# Designing an antibody against a HEAT repeat protein

The target is a HEAT repeat domain-containing protein from Bacilli, possibly a single domain of it. The binding site spans a helical surface and nearby loops.

Target sequence: MKQFETALPEQYETLKKQANYTSSWRERLDAVEKLSAYQHDKIIDLLLNRMQHDTVYKVQVAAYEALVALGEDVEKPSPARFDIIKGTDKIFLRVKKSLPKDHTVADFADKLKRMRLDVFDAYEGDKGVQFMNWLEERWAKL

The binder is an antibody Fv with a heavy chain (HC) and a light chain (LC).

Starting sequences: VH: QVQLQESGPGLVAPSQSLSITCTVSGFSLTNFGVNWVRQPPGKGLEWLGMIRNNGGTTYNSALKSRLSISKDNSKSQVFLKMNSLHTDDTARYYCARSRNGFLFYWGQGTTLTVSS VL: DIVLTQSPASLSASVGETVTITCRASGNIDDTFAWYQQKQGKSPQLLVYYASNLKDGVPSRFSGSGSGTQYSLKINSLQPDDFGSYYCQHRDDGIRTFGGGTKLEIK

Co-folded model of the target and the binder:
Amino acid sequence: MKQFETALPEQYETLKKQANYTSSWRERLDAVEKLSAYQHDKIIDLLLNRMQHDTVYKVQVAAYEALVALGEDVEKPSPARFDIIKGTDKIFLRVKKSLPKDHTVADFADKLKRMRLDVFDAYEGDKGVQFMNWLEERWAKL
Amino acid sequence: QVQLQESGPGLVAPSQSLSITCTVSGFSLTNFGVNWVRQPPGKGLEWLGMIRNNGGTTYNSALKSRLSISKDNSKSQVFLKMNSLHTDDTARYYCARSRNGFLFYWGQGTTLTVSS
Amino acid sequence: DIVLTQSPASLSASVGETVTITCRASGNIDDTFAWYQQKQGKSPQLLVYYASNLKDGVPSRFSGSGSGTQYSLKINSLQPDDFGSYYCQHRDDGIRTFGGGTKLEIK
């Protein structure tokens, strides 16, 4: 039997910032899991936002599971069928142009991480173990 | 199969108190919360508040001082209570349950008239 | 608190016309935003949620759009069954706020 706190946690503002931190899906996931212990309107709204809008499916599913446990009638989100970030090709082309002509995909990945940590992080989370394979295929077509 | 049905006194004098009941079926009040919405004649919708599965409540701030929402889980009933009634409280009163964070299931409503 | 202003308050249109109903927020809001339809004598019904997602069973001639402070509901090829009132709604911290409504009458 699961028991929930009903008062807003003392660290709510810190957890809210963490749940919205665009540069680390792992930090957002951690926040969602911590917030799931609290049955409060503000937390329900935050979890609904993560379930609907997070770029990383693992975070969306964690928010969904938290909402179900908290007594919300919600539909499980489907994985994205398109690029999770608009303008991905433009971003990748800009990164490629910033590198020597003979760079490797490892060089490209490192530069992408430096220039757009938010984009790197989101795709790393979205693609998981296949991230580098996916990145190499995408990079080869630039 | 989710159903909500409102019932109330129909006519009440000013300054008195109101109690309207929402009877639910197709779900348990221990699992899902219920919202209250009203609509004065010829006018728009006004959200009044909600009670969650755990009994916690949230109210429209403009009406909070006069509203109380409670429930009896074993009877599948939610109660809207309002004190110090005005003629402006004349309206059709609805209960509703959310899905995906929006009001998906609605009762048919019950009319309250506040008149001398 | 956010105030939602709908326009127009009422309109008349013929079957087959395209109409647009507008909802303006007094400040920037996210897409925790919905449209409801209320046919005369009936309870409200959800049409659109998260600004642009149609509820299952809603005809594709309905579409919602918008962001920030400006949101719209468009009805293409108006049918007799579309007669009634339309309400926008925003949700924040569990609190729901409705617009003032738009009454759609068929000529």

Numbering runs sequentially along each chain. Binder residues are marked HC or LC, and unmarked residues belong to the target. Each mutant is built from the current lead, initially the starting design, and compared with it. All structures and outcomes here are computed predictions, untested by experiment.

## Around the Gly71 to Glu75 loop and Asp45

Q: What happens when HC F32A is combined with LC G94Q?

A: The mutant ranks far lower, and the lead stays. Originally, HC Phe32 in CDR-H1 rests against Gly71, Glu72 and Asp73, while the backbone of LC Gly94 in CDR-L3 hydrogen-bonds to Asp45. The mutant yields no reliable binding arrangement. Alanine may cover too little of the loop, or glutamine may crowd the space beside Asp45.

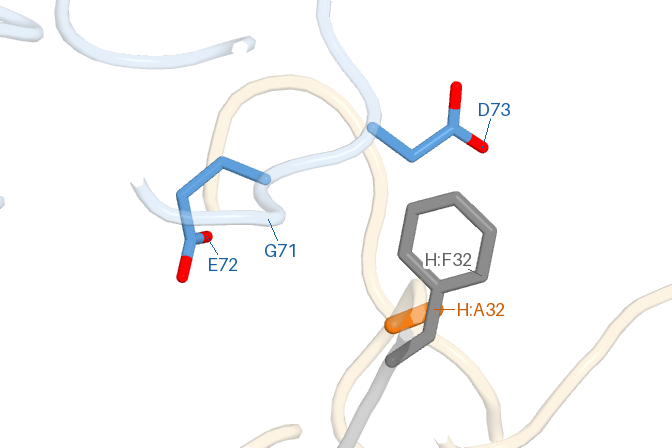
HC F32A beside target Gly71, Glu72 and Asp73, with the old side chain gray, the new one orange and target residues blue. The close-ups each come from a single predicted structure, whose polar contacts are dashed; a bond that most other predictions lack is treated as absent in the text.

Q: How do HC F32L and HC T58S fare together?

A: They are expected to enhance affinity, and both carry forward. HC Leu32 gives up the ring's contact with Gly71 but still lies against Glu72 and Asp73. In CDR-H2, HC Ser58 retains a hydroxyl and, like threonine, hydrogen-bonds to Asp41. An unfavorable approach between LC Asp56 and Glu75 also disappears. Less repulsion may help, though neither substitution can be credited alone.

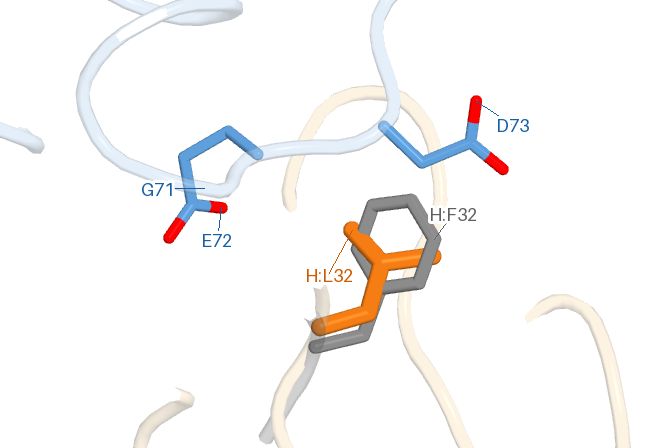
HC F32L beside target Gly71, Glu72 and Asp73.

Q: What follows from HC S98Y with LC D92Y?

A: This mutant ranks higher and becomes the current lead. LC Asp92 in CDR-L3 places a negative charge near Asp45, whereas the neutral tyrosine only brushes Asp45 and Lys16, plausibly relieving repulsion. HC position 98 in CDR-H3 makes little contact as either serine or tyrosine.

Elsewhere, HC Arg99 gains a salt bridge to Glu75, and the LC Asp30 backbone bonds to Asn49. The gain comes despite losing the LC Asp93 salt bridge to Lys42, the LC Asp31 hydrogen bond to His53 and HC Leu32's contact with Glu72.

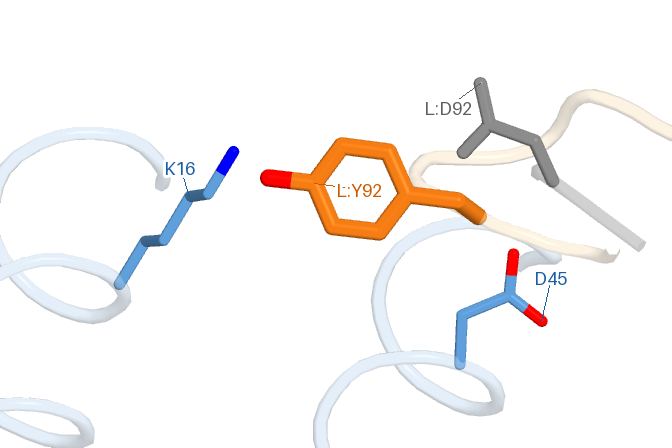
LC D92Y beside target Lys16 and Asp45.

## Along the helix from Asp45 to Gln52

Q: What is the effect of HC G101I plus LC R96P?

A: Predicted affinity falls sharply, so neither is kept. In the lead, HC Gly101 in CDR-H3 just grazes Leu48, and LC Arg96 in CDR-L3 forms a salt bridge with Asp45. The mutant cannot be placed confidently on the target. Proline removes the positive charge and constrains the backbone, while isoleucine adds branched bulk, and either could be responsible.

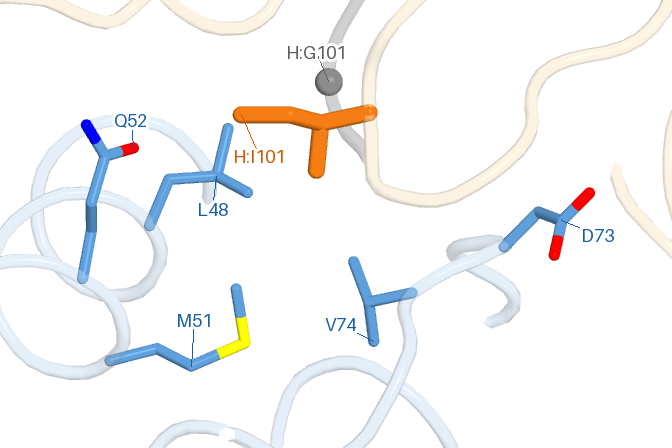
HC G101I among target Leu48, Met51, Gln52, Asp73 and Val74.

Q: How does LC Y50Q compare with the current lead?

A: It ranks about the same, and tyrosine stays. This CDR-L2 position lies against Gln52 with either side chain, suggesting that the contact does not require an aromatic ring.

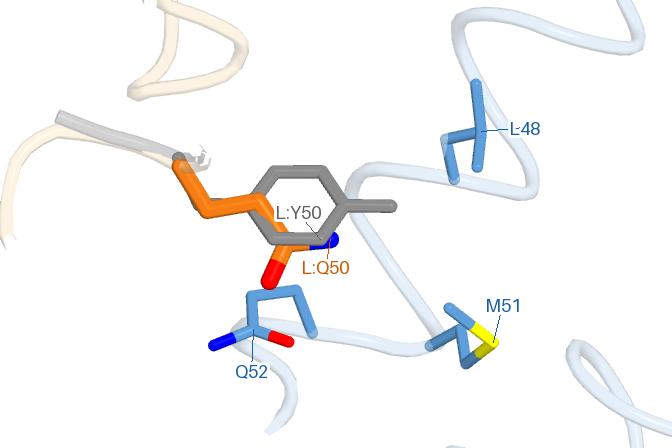
LC Y50Q beside target Leu48, Met51 and Gln52.

## The heavy chain near Gln39 and Asp73

Q: What do HC L32R and HC G101V do together?

A: They are expected to reduce affinity and are dropped. HC Arg32 keeps leucine's contact with Asp73 and adds a salt bridge, while HC Val101 presses more fully against Leu48 than glycine does. However, HC Arg97 and HC Arg99 stop packing against Asp73, and HC Asn53 loses its hydrogen bond to Gln39. The larger side chains may displace established contacts, so an added salt bridge need not bring a net gain.

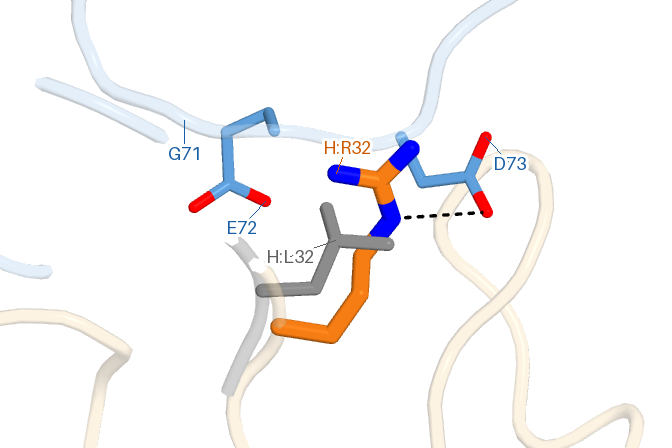
HC L32R beside target Gly71, Glu72 and Asp73.

Q: What does HC T30S change?

A: Predicted affinity is essentially unchanged, and threonine remains. Neither side chain at this CDR-H1 position touches the target consistently, so removing a methyl group probably has little to disturb.

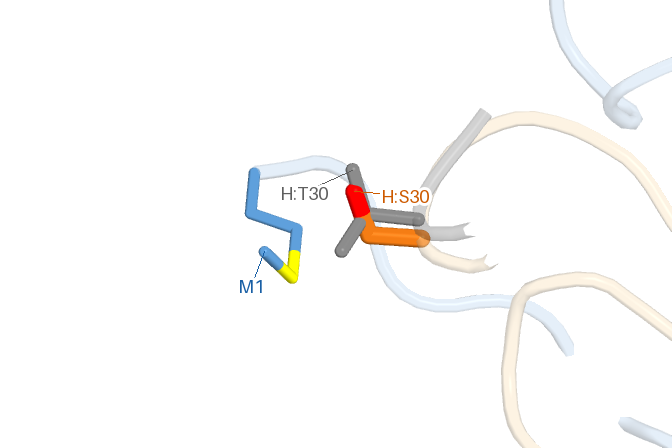
HC T30S shown with target Met1.

Q: Where does HC N53H with LC R96S rank?

A: It ranks far lower and is set aside. In CDR-H2, HC His53 preserves asparagine's hydrogen bond to Gln39. LC Ser96, however, is short and uncharged, and makes no steady contact where arginine paired with Asp45. The HC Ser58 bond to Asp41 also goes, as does HC Arg99's packing against Glu75. The missing salt bridge is a likely cause, although the pairing prevents a firm assignment.

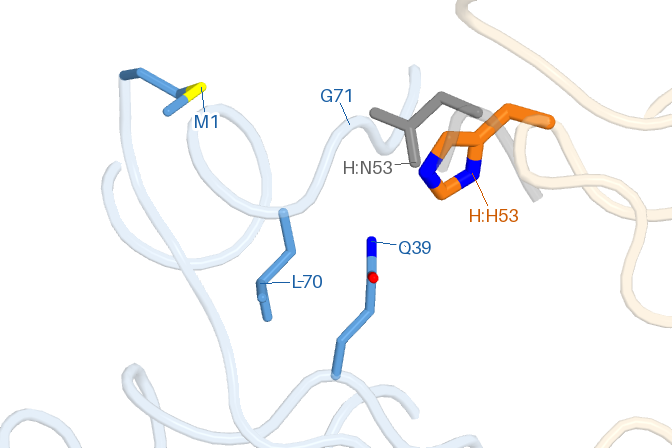
HC N53H with target Met1, Gln39, Leu70 and Gly71.

## The patch from Asp41 to Asp45

Q: What comes of HC S58N alongside LC G94H?

A: A large drop in affinity is expected, and the lead is retained. The lead bonds to Asp41 through HC Ser58 and to Asp45 through the LC Gly94 backbone, but the mutant has no dependable modelled position. Both replacements are larger and may not fit this close to the helix.

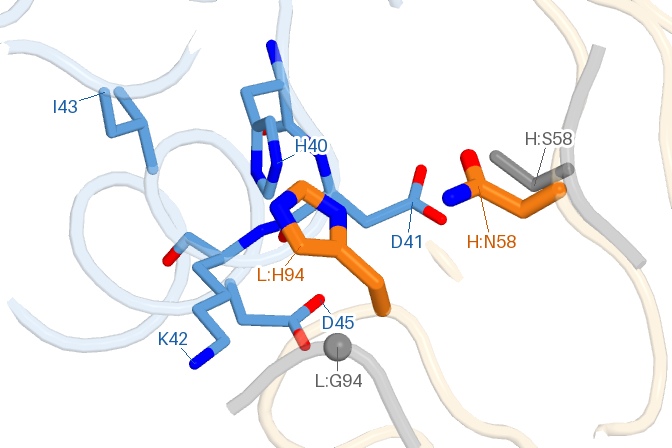
LC G94H and HC S58N superposed on the lead's complex, with target His40, Asp41, Lys42, Ile43 and Asp45.

Q: And if LC G94H is paired with HC R52H?

A: This mutant also ranks far lower and is not kept. LC His94 maintains the backbone bond to Asp45 and adds contact with Asp41 and Lys42. In CDR-H2, HC Arg52 lies against Gln39 and forms a salt bridge with Asp41, whereas the shorter, mostly neutral histidine scarcely reaches Asp41. The added packing apparently cannot offset that loss, and LC His94 may carry a cost of its own.

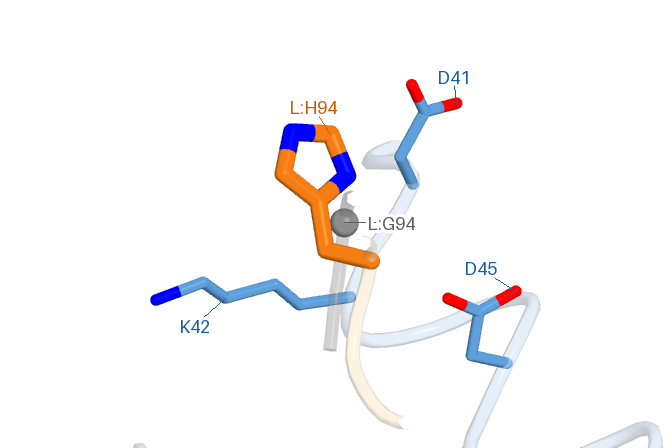
LC G94H beside target Asp41, Lys42 and Asp45.

Q: How does the design respond to LC Y50R and LC G94N?

A: The pair is expected to reduce affinity greatly, so the lead stands. The binder shifts on the target. LC Asn94 exchanges glycine's bond to Asp45 for bonds to Thr6 and Asp41 and contact with His40. LC Arg50 only skims Leu48 and Gln52, losing tyrosine's firmer contact. LC Arg91 gains a salt bridge to Asp41, but HC Arg52 and HC Ser58 lose their bonds there. A side chain at LC position 94 may force this rearrangement, though it is never tested alone.

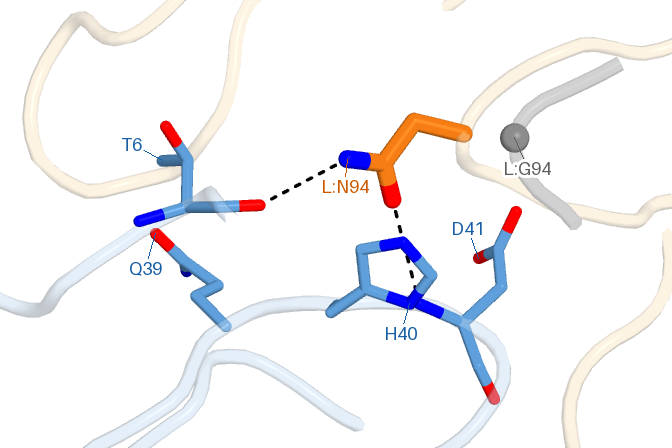
LC G94N with the two designs superposed, beside target Thr6, Gln39, His40 and Asp41.

## CDR-H3 and CDR-L3 at Asp73 and Lys16

Q: What is the result of HC R97T with LC Y92V?

A: The ranking drops steeply, and both are discarded. HC Arg97 in CDR-H3 packs against Asp73 and pairs with its charge, while LC Tyr92 only lightly contacts Lys16 and Asp45. No trustworthy complex emerges for the mutant. Threonine lacks arginine's reach and charge, making it the stronger suspect, but valine may contribute.

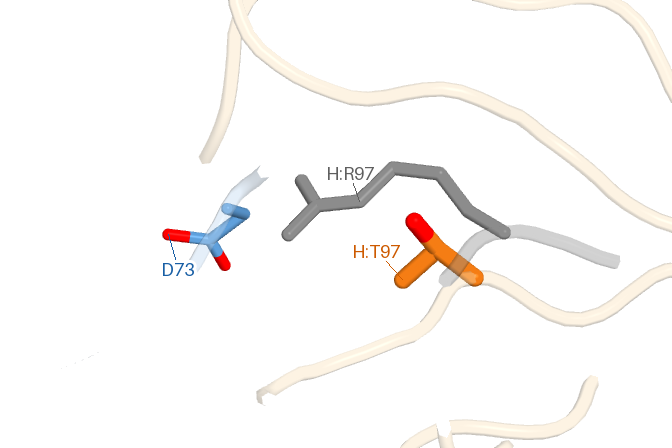
HC R97T beside target Asp73.

## CDR-L1 and the surface around Asn49 and His53

Q: What happens with HC G101N and LC D31V?

A: Expected affinity is much lower, and the lead is unchanged. HC Asn101 makes fuller contact with Leu48 than glycine, and LC Val31 lies against Leu48 and Asn49 where aspartate met His53. Meanwhile, LC Arg91 loses contact with Leu48, LC Asp30 its bond to Asn49, and HC Arg97 its packing on Asp73. Crowding around Leu48 would fit all three replacements of HC Gly101, although each has a partner substitution.

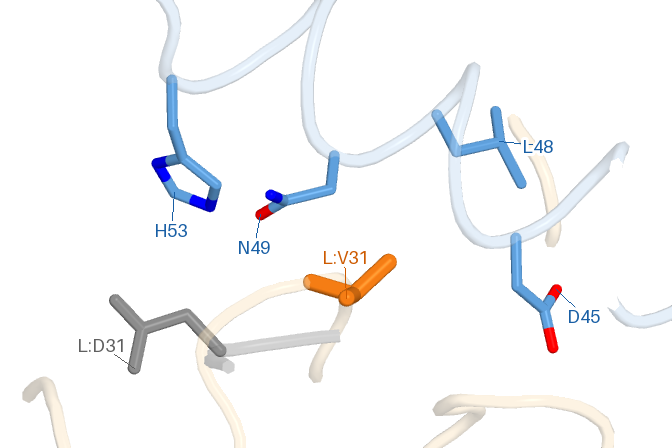
LC D31V among target Asp45, Leu48, Asn49 and His53.

Q: What about LC D31L alone?

A: It ranks level with the current lead and is not adopted. Leucine rests against His53 just as aspartate does, so the negative charge seems dispensable here. This hints that the preceding mutant suffers from asparagine or from valine's shape, rather than from losing that charge.

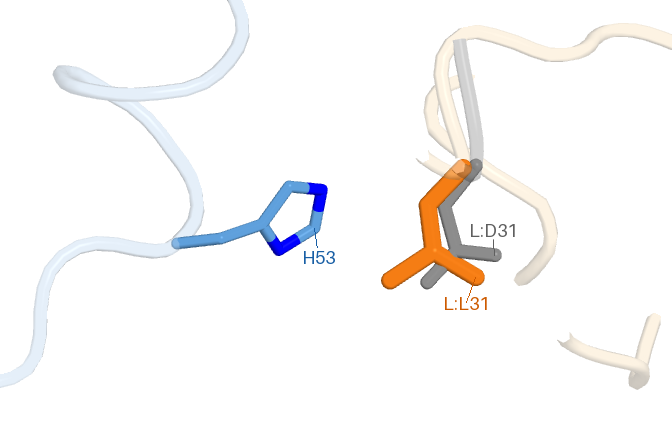
LC D31L beside target His53.

Q: How do HC N53V and LC D30Y perform?

A: The mutant ranks lower and goes no further. HC Val53 cannot make asparagine's side-chain hydrogen bond to Gln39, and instead packs against Gly71 and bonds to it backbone to backbone. LC Tyr30 keeps the backbone bond to Asn49 but loses aspartate's packing there. HC Tyr98 gains a bond to Glu72, yet HC Leu32 and HC Arg97 no longer pack against Asp73. The new contacts seem a poor exchange for the old.

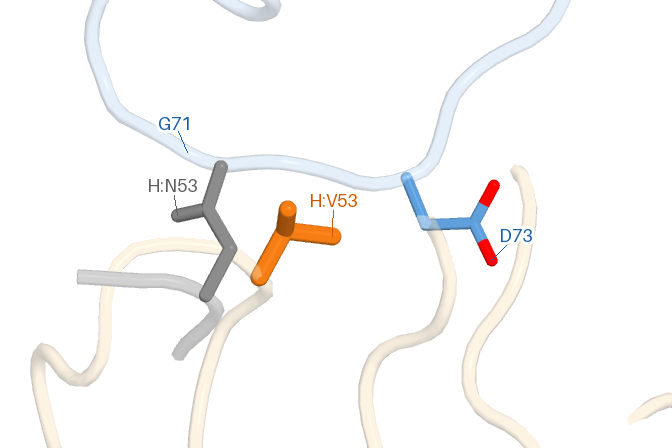
HC N53V with the two designs superposed, beside target Gly71 and Asp73.

Q: What does LC T32D do?

A: It is expected to enhance affinity and joins the lead. Threonine at this CDR-L1 position has no steady target contact, while aspartate packs against Asn49 and hydrogen-bonds to it. A carboxylate is a good acceptor for asparagine's amide, which plausibly explains the gain from this single substitution. LC Tyr92 also acquires a hydrogen bond to Lys16.

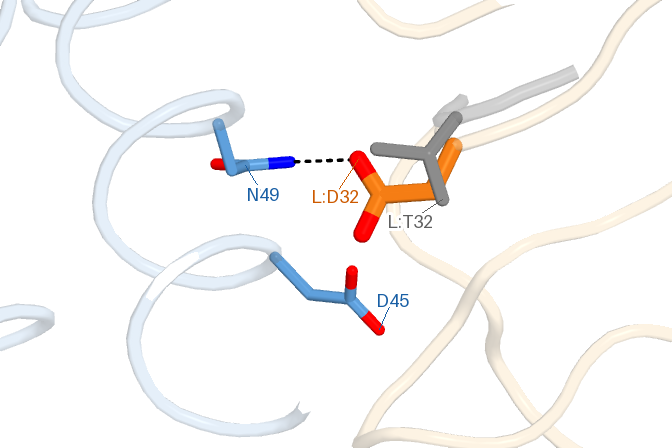
LC T32D beside target Asp45 and Asn49.

## The whole interface

The best design carries HC F32L, T58S and S98Y with LC T32D and D92Y. It ranks far higher than the starting design, and its interface is predicted with confidence.

Final sequences: VH: QVQLQESGPGLVAPSQSLSITCTVSGFSLTNLGVNWVRQPPGKGLEWLGMIRNNGGTSYNSALKSRLSISKDNSKSQVFLKMNSLHTDDTARYYCARYRNGFLFYWGQGTTLTVSS VL: DIVLTQSPASLSASVGETVTITCRASGNIDDDFAWYQQKQGKSPQLLVYYASNLKDGVPSRFSGSGSGTQYSLKINSLQPDDFGSYYCQHRYDGIRTFGGGTKLEIK

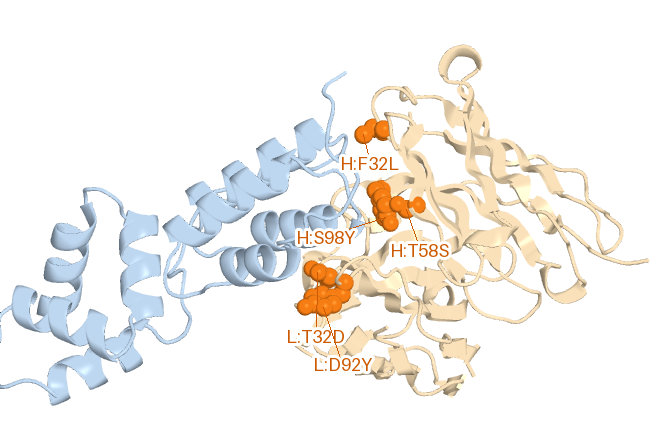
The final complex, with the target pale blue, the binder pale orange and side chains that differ from the start as orange spheres.

The predictions favor arginines facing the target's acidic residues: HC Arg52 at Asp41, LC Arg91 and LC Arg96 at Asp45, HC Arg97 at Asp73, and HC Arg99 at Asp73 and Glu75. Polar partners surround them, with HC Asn54 bonding to Gln39, HC Ser58 to Asp41 and HC Asn100 to the loop backbone. LC Asp93 pairs with Lys16 and bonds to Tyr12.

The best-isolated gain is aspartate at LC position 32, facing Asn49. Paired substitutions also support leucine at HC position 32 and neutral tyrosine at LC position 92. There is some latitude at HC position 30 and at LC positions 31 and 50.

The predictions disfavor replacing the established arginines, enlarging LC Gly94 or HC Gly101, and gaining contacts at the expense of those at Asp41 and Asp73. These cautions all rest on paired substitutions, so the blame on any single position remains an inference.